The target was a BrnT family toxin from unclassified Candidatus Omnitrophota.

Target sequence: MNIHAFDWDEKNENHIAEHGVAIFEVEEAILFSRPFYERSREGRYVAYCVTEEGRYLFIVFVIKGSGRIRVISARDMTEKEKHYYKKRKGMK

Starting minibinder sequence: GPPRVYFTFENQRREYQKSTGKEISKEEFREKYRDVMREVLRVAKEGKVPETVFQQYLGNEVVRKLKEKPAKTQKEFLAAIREAAEEVVRKVKQ

The two are predicted to dock like this:
């Protein structure tokens, strides 16, 4: 998956800000941290990724075409999700 | 006032092309944007401004700086970004 464009507006920006997540963090994590992706229900996808600063993010999105996504939600991973991510990535 | 401009990969690629007068592919700009993002995040951290607040102002300030002094190179683009980010820190902290 090669993501390079994001649909942002006040609705999804405000939604992720409720979890203390900035647009900067989502774009950084997806563009530069080599996320682990899973398909979810109803055409949604999940990205498990980590910012360069070490923040573990769980990002839900839909694909809009040609490497463009719309972020639905973004939050910190739970402890179970961090464990899963680290295991999948071969990390401690 | 002018509508909000988001500071994003897509918008910054557009600003880079407008300022330098050169088209750049999304693939090529990805690495240049990595340098841009690192600089923005460094300035926000050193200024102790939360990213969720900082992001509200940065896009418009970048547009303003590049109108005043168009960047011809990546080095000049990074300098404009740094200056815009520093101005946002100053404005937010007053």
């Amino acid at each position: 998956m090669n993501i390079h464009a994001f649909d942002w507006d006040e609705k999804n920006e405000n939604h992720i800000a409720e979890h203390g997540v900035a647009i900067f963090e989502v774009e950084e994590a997806i563009l530069f941290s080599r996320p682990f992706y899973e398909r979810s229900r109803e055409g949604r996808y999940v990205a498990y990724c980590v910012t360069e600063e070490g923040r573990y993010l769980f990002i839900v999105f839909v694909i809009k075409g040609s490497g463009r996504i719309r972020v639905i939600s973004a939050r910190d991973m739970t402890e179970k999700e961090k464990h899963y991510y680290k295991k999948r990535k071969g990390m401690k | 006032g002018p509508p909000r401009v988001y500071f994003t990969f897509e918008n910054q690629r557009r600003e880079y092309q407008k300022s330098t007068g050169k088209e750049i592919s999304k693939e090529e700009f990805r690495e240049k944007y990595r340098d841009v993002m690192r600089e923005v995040l460094r300035v926000a951290k050193e200024g102790k401004v939360p990213e969720t607040v900082f992001q509200q102002y940065l896009g418009n300030e970048v547009v303003r700086k590049l109108k005043e002094k168009p960047a011809k190179t990546q080095k000049e683009f990074l300098a404009a970004i740094r200056e815009a980010a520093e101005e946002v820190v100053r404005k937010v902290k007053q």

All structures and binding effects described here were computed from models of the complex, not measured.

The first mutant, K26R+Q55S, changed binder K26 in helix 2, which rested against target H4, and binder Q55 in helix 3, which lay across target A22, I23 and F24 and hydrogen-bonded to E13 and the I23 backbone. In simulations, it was predicted to bind far less favorably than the parent sequence, here the starting design. No reliable pose emerged, so there were no new contacts to read. Serine may have been too short to replace glutamine's hydrogen bonds, but the two swaps could not be separated.

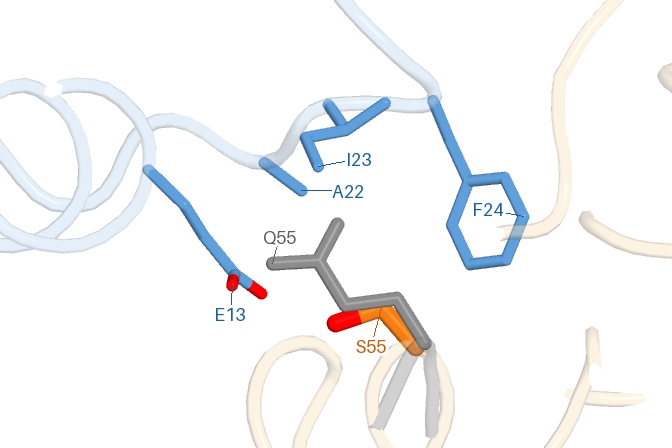
Q55S, with the mutant laid onto the parent's pose, showing the old side chain in gray, the new one in orange and target E13, A22, I23 and F24 in blue. These views use one predicted model apiece and draw its polar contacts as dashes; the description keeps to bonds found in a majority of the models.

Q55N shortened the same glutamine, with its bonds to target E13 and I23, by one methylene. Introducing it was predicted to lower binding. N55 touched only target F24 and made neither hydrogen bond, which suggested that the amide needed the full length of glutamine to reach its partners.

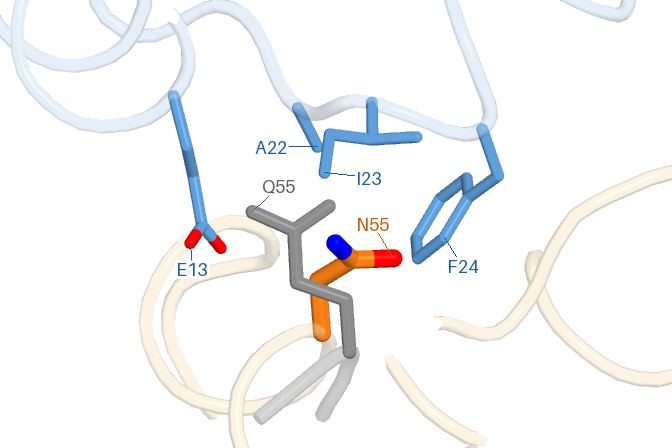
Q55N beside target E13, A22, I23 and F24.

E51I replaced a helix 3 glutamate that lay against target E25, putting two negative charges close together. The swap appeared unfavorable to modelled binding. I51 settled on target A22 and F24, while binder Y6, T52 and Q55 lost their packing on target W8, A22 and I23, respectively. The branched hydrophobic side chain probably disturbed its neighbors enough to outweigh any relief from charge repulsion.

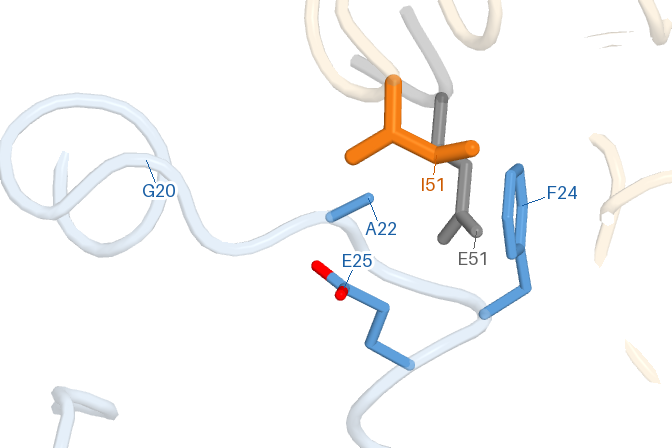
E51I beside target G20, A22, F24 and E25.

F7M exchanged a ring in the binder's N-terminal loop, which leaned on target F24, for a flexible chain. Simulations predicted that the mutant would bind less favorably than the parent sequence. M7 only grazed F24, and binder V40 and F54 also lost contact with it, although binder Y33 gained a hydrogen bond to target E27. The F7 ring may have held together a hydrophobic cluster around target F24.

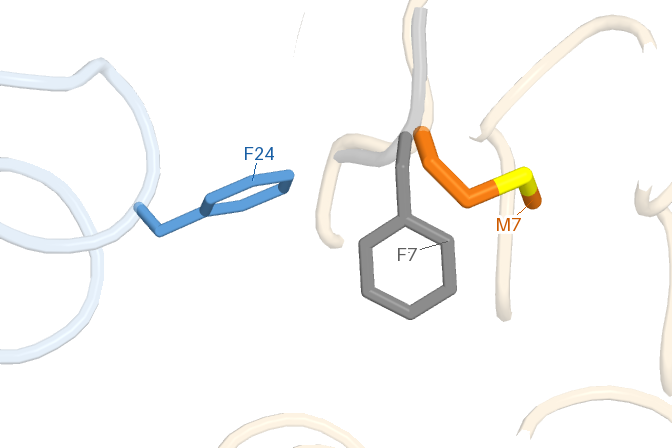
F7M beside target F24.

F9S put a small polar residue in helix 1, where the phenylalanine had covered target H4 and L31 and bonded through its backbone to target E27. Introducing it lowered predicted binding sharply. The binder took a different pose, with the S9 backbone bonded to target E13 instead. A hydrophobic side chain here was likely needed to anchor the original arrangement.

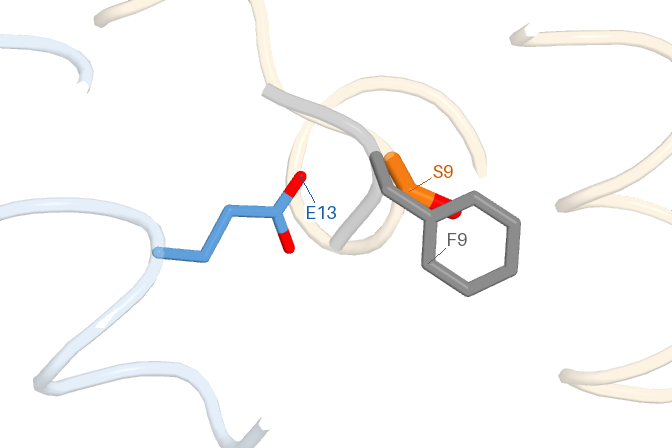
F9S beside target E13, with the old binder laid onto the new pose.

Q55M kept roughly the length of the helix 3 glutamine but removed the amide that bonded to target E13 and the I23 backbone. Placed in the parent sequence, it seemed strongly unfavorable to modelled binding. M55 retained only the contact with target F24, from which binder V40 and F54 withdrew. Taken with Q55N, this implied that the position needed both reach and hydrogen bonding.

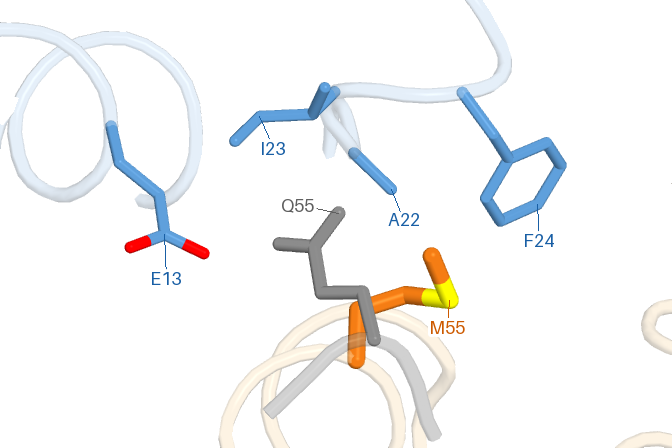
Q55M beside target E13, A22, I23 and F24.

T8S removed a methyl group from a loop threonine that sat against target E27. In the simulated complex, the mutant was predicted to bind less favorably than the parent sequence. S8 made only glancing contact with target W8, I23 and E27, and binder Y6 shifted its packing from target W8 to E13. Threonine's branch probably helped fill this space and steady the loop.

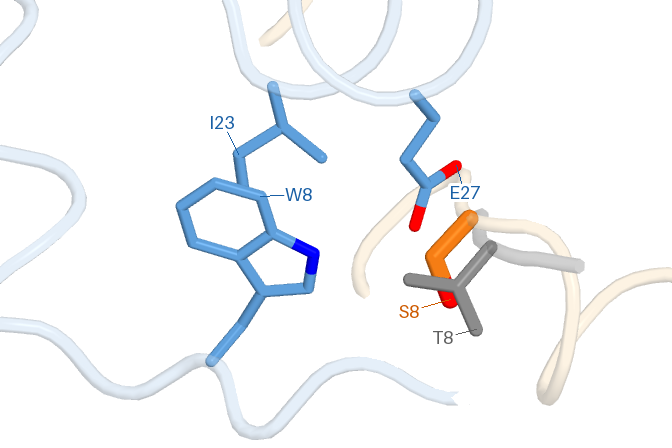
T8S beside target W8, I23 and E27.

E27D shortened the binder's own E27, a helix 2 residue with no lasting contact with the target. Introducing it was predicted to leave binding about the same, and it was not kept. D27 also stayed clear of the target, as might be expected of a conservative swap outside the contact surface.

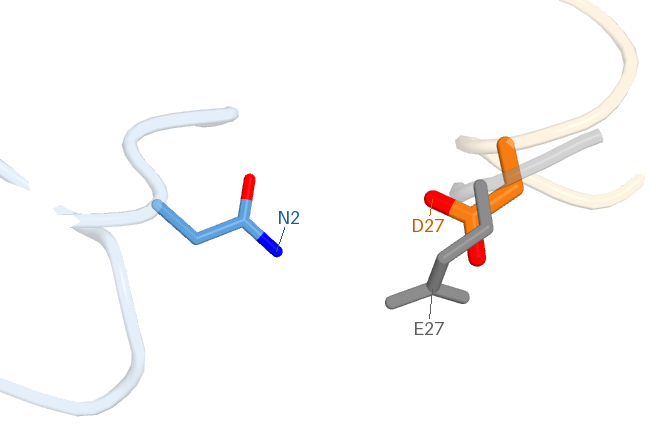
Binder swap E27D shown with target N2.

E10W+M37F placed aromatic rings at binder E10 in helix 1, which formed a salt bridge with target R68, and binder M37 in helix 2, which touched target F24. The pair appeared highly unfavorable to computed binding. W10 lay on target A5 with the salt bridge gone, and F37 met target F32 instead of F24, while binder Y33 came off target L31. Either the lost charge pair or the added bulk could have been responsible.

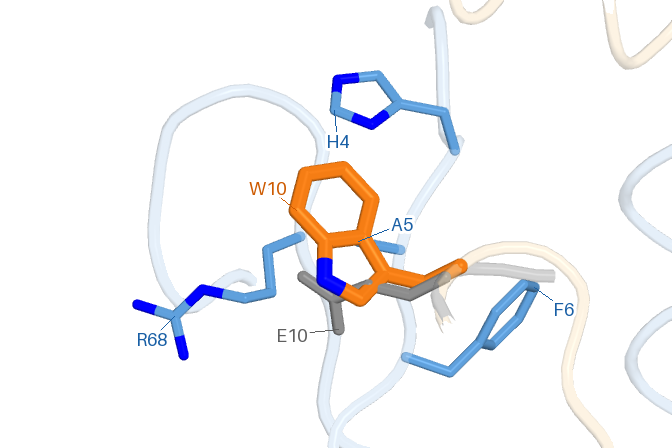
Binder swap E10W beside target H4, A5, F6 and R68.

Y6N+T52D altered the loop tyrosine, which contacted target W8, D9 and I23 and bonded to the backbone of target E10, and a helix 3 threonine resting on target A22. In simulations, this mutant's predicted binding was far less favorable than that of the parent sequence. The models did not settle on a trustworthy pose. Losing the tyrosine's reach and adding a carboxylate near an acidic surface were both plausible causes, but neither was tested alone.

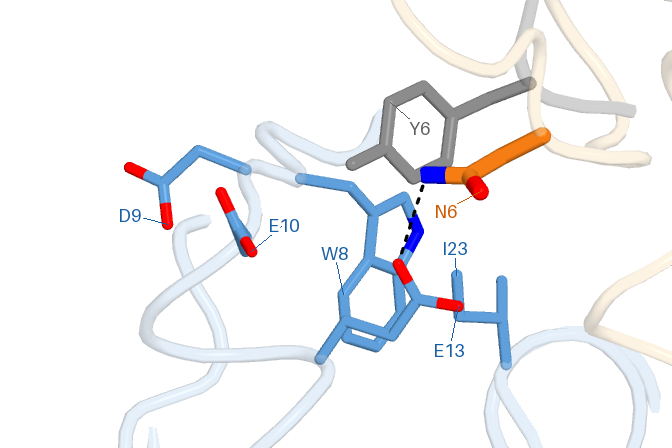
Y6N shown with target W8, D9, E10, E13 and I23.

E51N put a neutral amide in place of the helix 3 glutamate that faced the like charge of target E25. Introducing it raised predicted binding, and the mutant became the parent sequence. N51 lay against target F24 and E25 and hydrogen-bonded to the latter. Elsewhere, binder R30 reached target F32 and binder Y33 bonded to target E27, while binder E10 lost its salt bridge with target R68. Since isoleucine had also removed the charge yet fared worse, the gain likely came from replacing repulsion with a compact polar partner for E25.

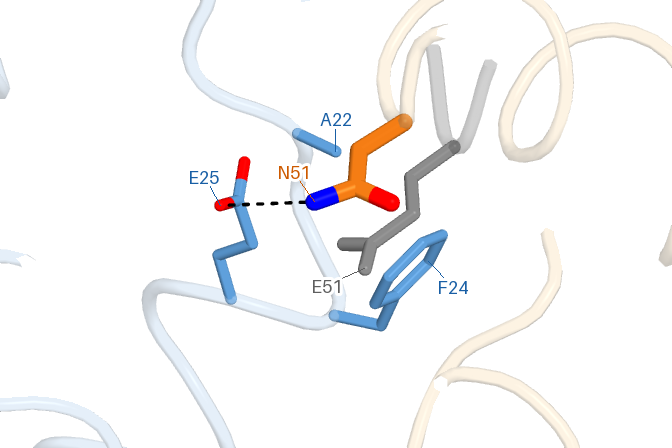
E51N beside target A22, F24 and E25.

Y6R brought a positive charge to the loop, where the tyrosine now touched target W8 and D9 and bonded to the backbone of target E10. The swap seemed favorable to modelled binding and was carried forward with E51N. R6 stayed against target D9 and formed a salt bridge with target E13. A long cationic side chain apparently suited this acidic patch better than a ring did.

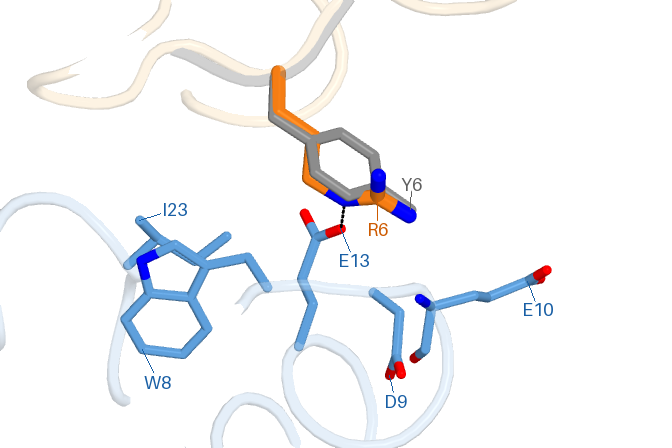
Y6R beside target W8, D9, E10, E13 and I23.

F9L+M37I changed two hydrophobic binder residues: F9 in helix 1, then on target L31 with its backbone bonded to target E27, and M37 in helix 2, on target F24. In simulations, the mutant was predicted to bind more favorably, and it became the parent sequence. L9 kept both contacts and added target F6, while I37 lay against target E28. Aliphatic side chains may have fitted these sites more closely, with leucine preserving the anchor that serine had lacked, though neither swap could be credited alone.

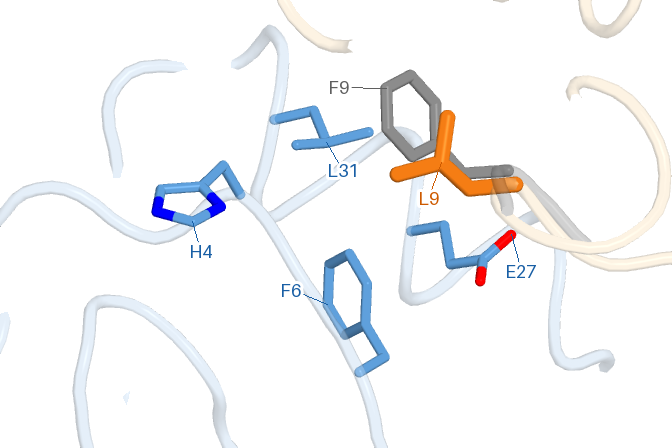
F9L beside target H4, F6, E27 and L31.

T52F enlarged the helix 3 threonine, which by then sat on target A17, G20 and V21. Introducing it left computed binding essentially unchanged, and the threonine stayed. F52 touched target G20 and V21 but no longer A17, suggesting that this loop offered no pocket to reward a large ring.

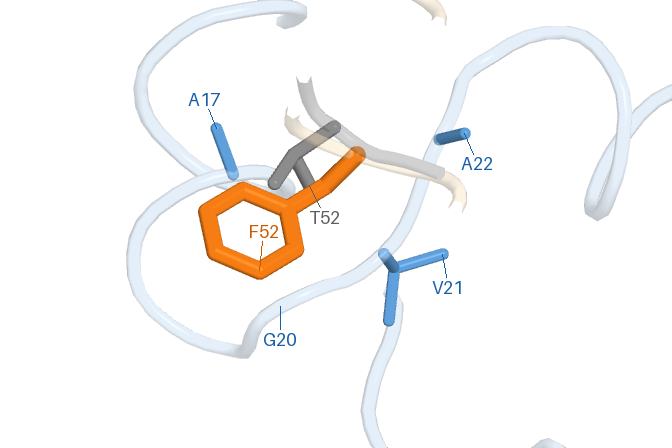
T52F beside target A17, G20, V21 and A22.

Y33L replaced a helix 2 tyrosine that lay along target E27 and L31 and hydrogen-bonded to that glutamate. In the parent sequence, the swap appeared unfavorable to predicted binding. L33 merely brushed target L31 and F32. Binder R6 also lost its packing on target E13 and I23, as did binder L9 on target F6. Leucine lacked both the reach and the hydroxyl of tyrosine, and their loss probably loosened the neighboring interface.

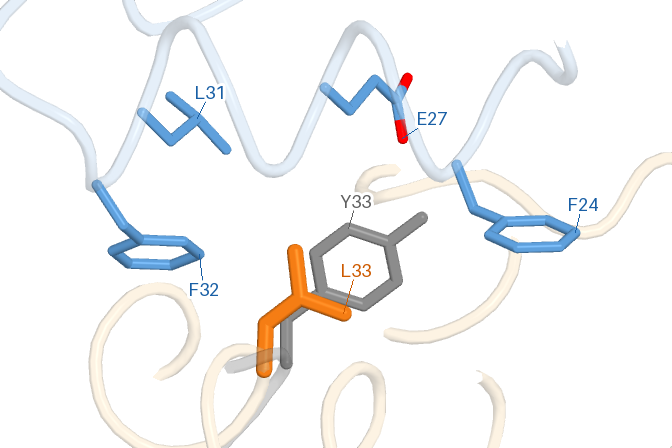
Y33L beside target F24, E27, L31 and F32.

T8Y+R38K changed the loop threonine, now tucked against target W8 and I23, and a helix 2 arginine paired with target E52. Simulations predicted less favorable binding for the mutant than for the parent sequence. Y8 kept only target W8, and K38 scarcely reached E52. A poor fit for the ring, the missing salt bridge, or both might have explained the decline.

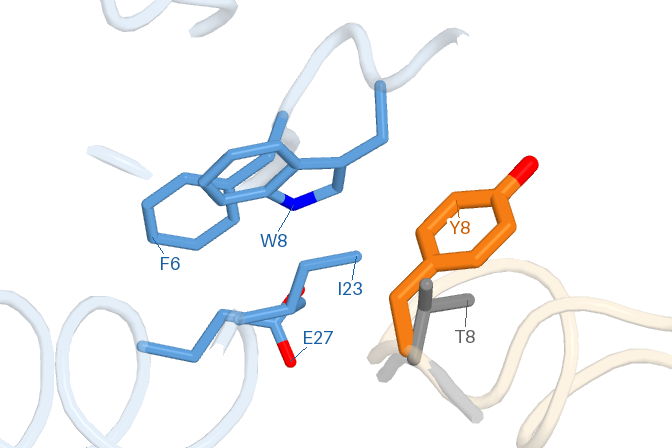
T8Y beside target F6, W8, I23 and E27.

K26Y+L41I changed two helix 2 residues, a lysine in faint contact with target H4 and a leucine set against target F24 and E53. Introducing the pair was predicted to leave binding about level, and it was not adopted. Y26 rested on target H4 and L31, and I41 kept the leucine's partners. Binder R30 lost its packing on target L31, so the tyrosine may simply have traded one contact for another.

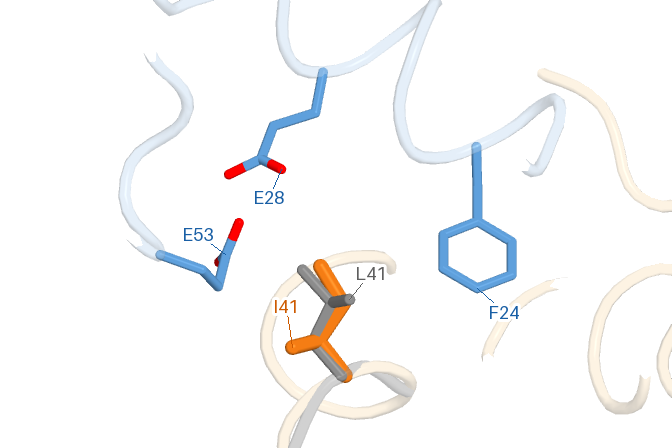
L41I beside target F24, E28 and E53.

The best design of the series carried Y6R+F9L+M37I+E51N. Its interface was modelled with confidence, and its predicted binding was far better than that of the start.

Final sequence: GPPRVRFTLENQRREYQKSTGKEISKEEFREKYRDVIREVLRVAKEGKVPNTVFQQYLGNEVVRKLKEKPAKTQKEFLAAIREAAEEVVRKVKQ

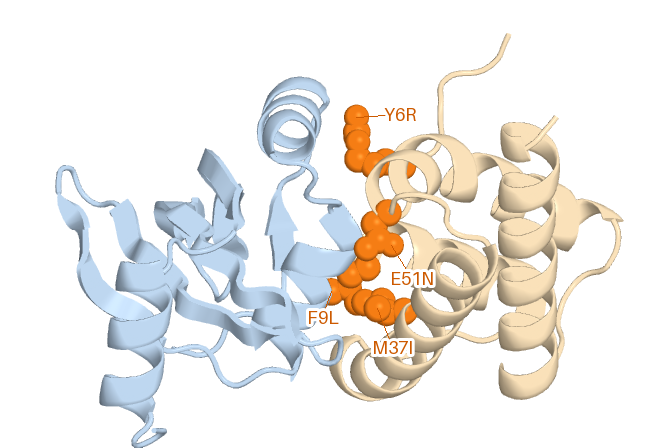
The whole final complex, with the target in pale blue, the binder in pale orange and the side chains that differ from the start as orange spheres.

Overall, the predictions favored a binder that enclosed target F24 with hydrophobic side chains, here F7, V40, L41 and F54, with a ring preferred to methionine at position 7. A second patch, around target L31 and F32, was held by binder L9, R30, Y33 and R34. There the models favored a hydrophobic anchor at position 9, best as leucine together with isoleucine at 37, and a tyrosine at 33 able to bond to target E27. Threonine at binder position 8 suited the space beside target W8 and I23.

Around these patches the target was acidic, and the predictions favored positive or neutral polar partners of suitable length: arginines at binder positions 4 and 6 for target E13, arginine at 38 for target E52, asparagine at 51 for target E25, and glutamine at 55 for the target backbone at I23 and F24. They disfavored shortening binder Q55 or removing its amide, serine at 8 or 9, leucine at 33, and glutamate or isoleucine at 51. Extra aromatic bulk at binder position 52, or in paired swaps at 8, 10, 26 and 37, brought no predicted gain.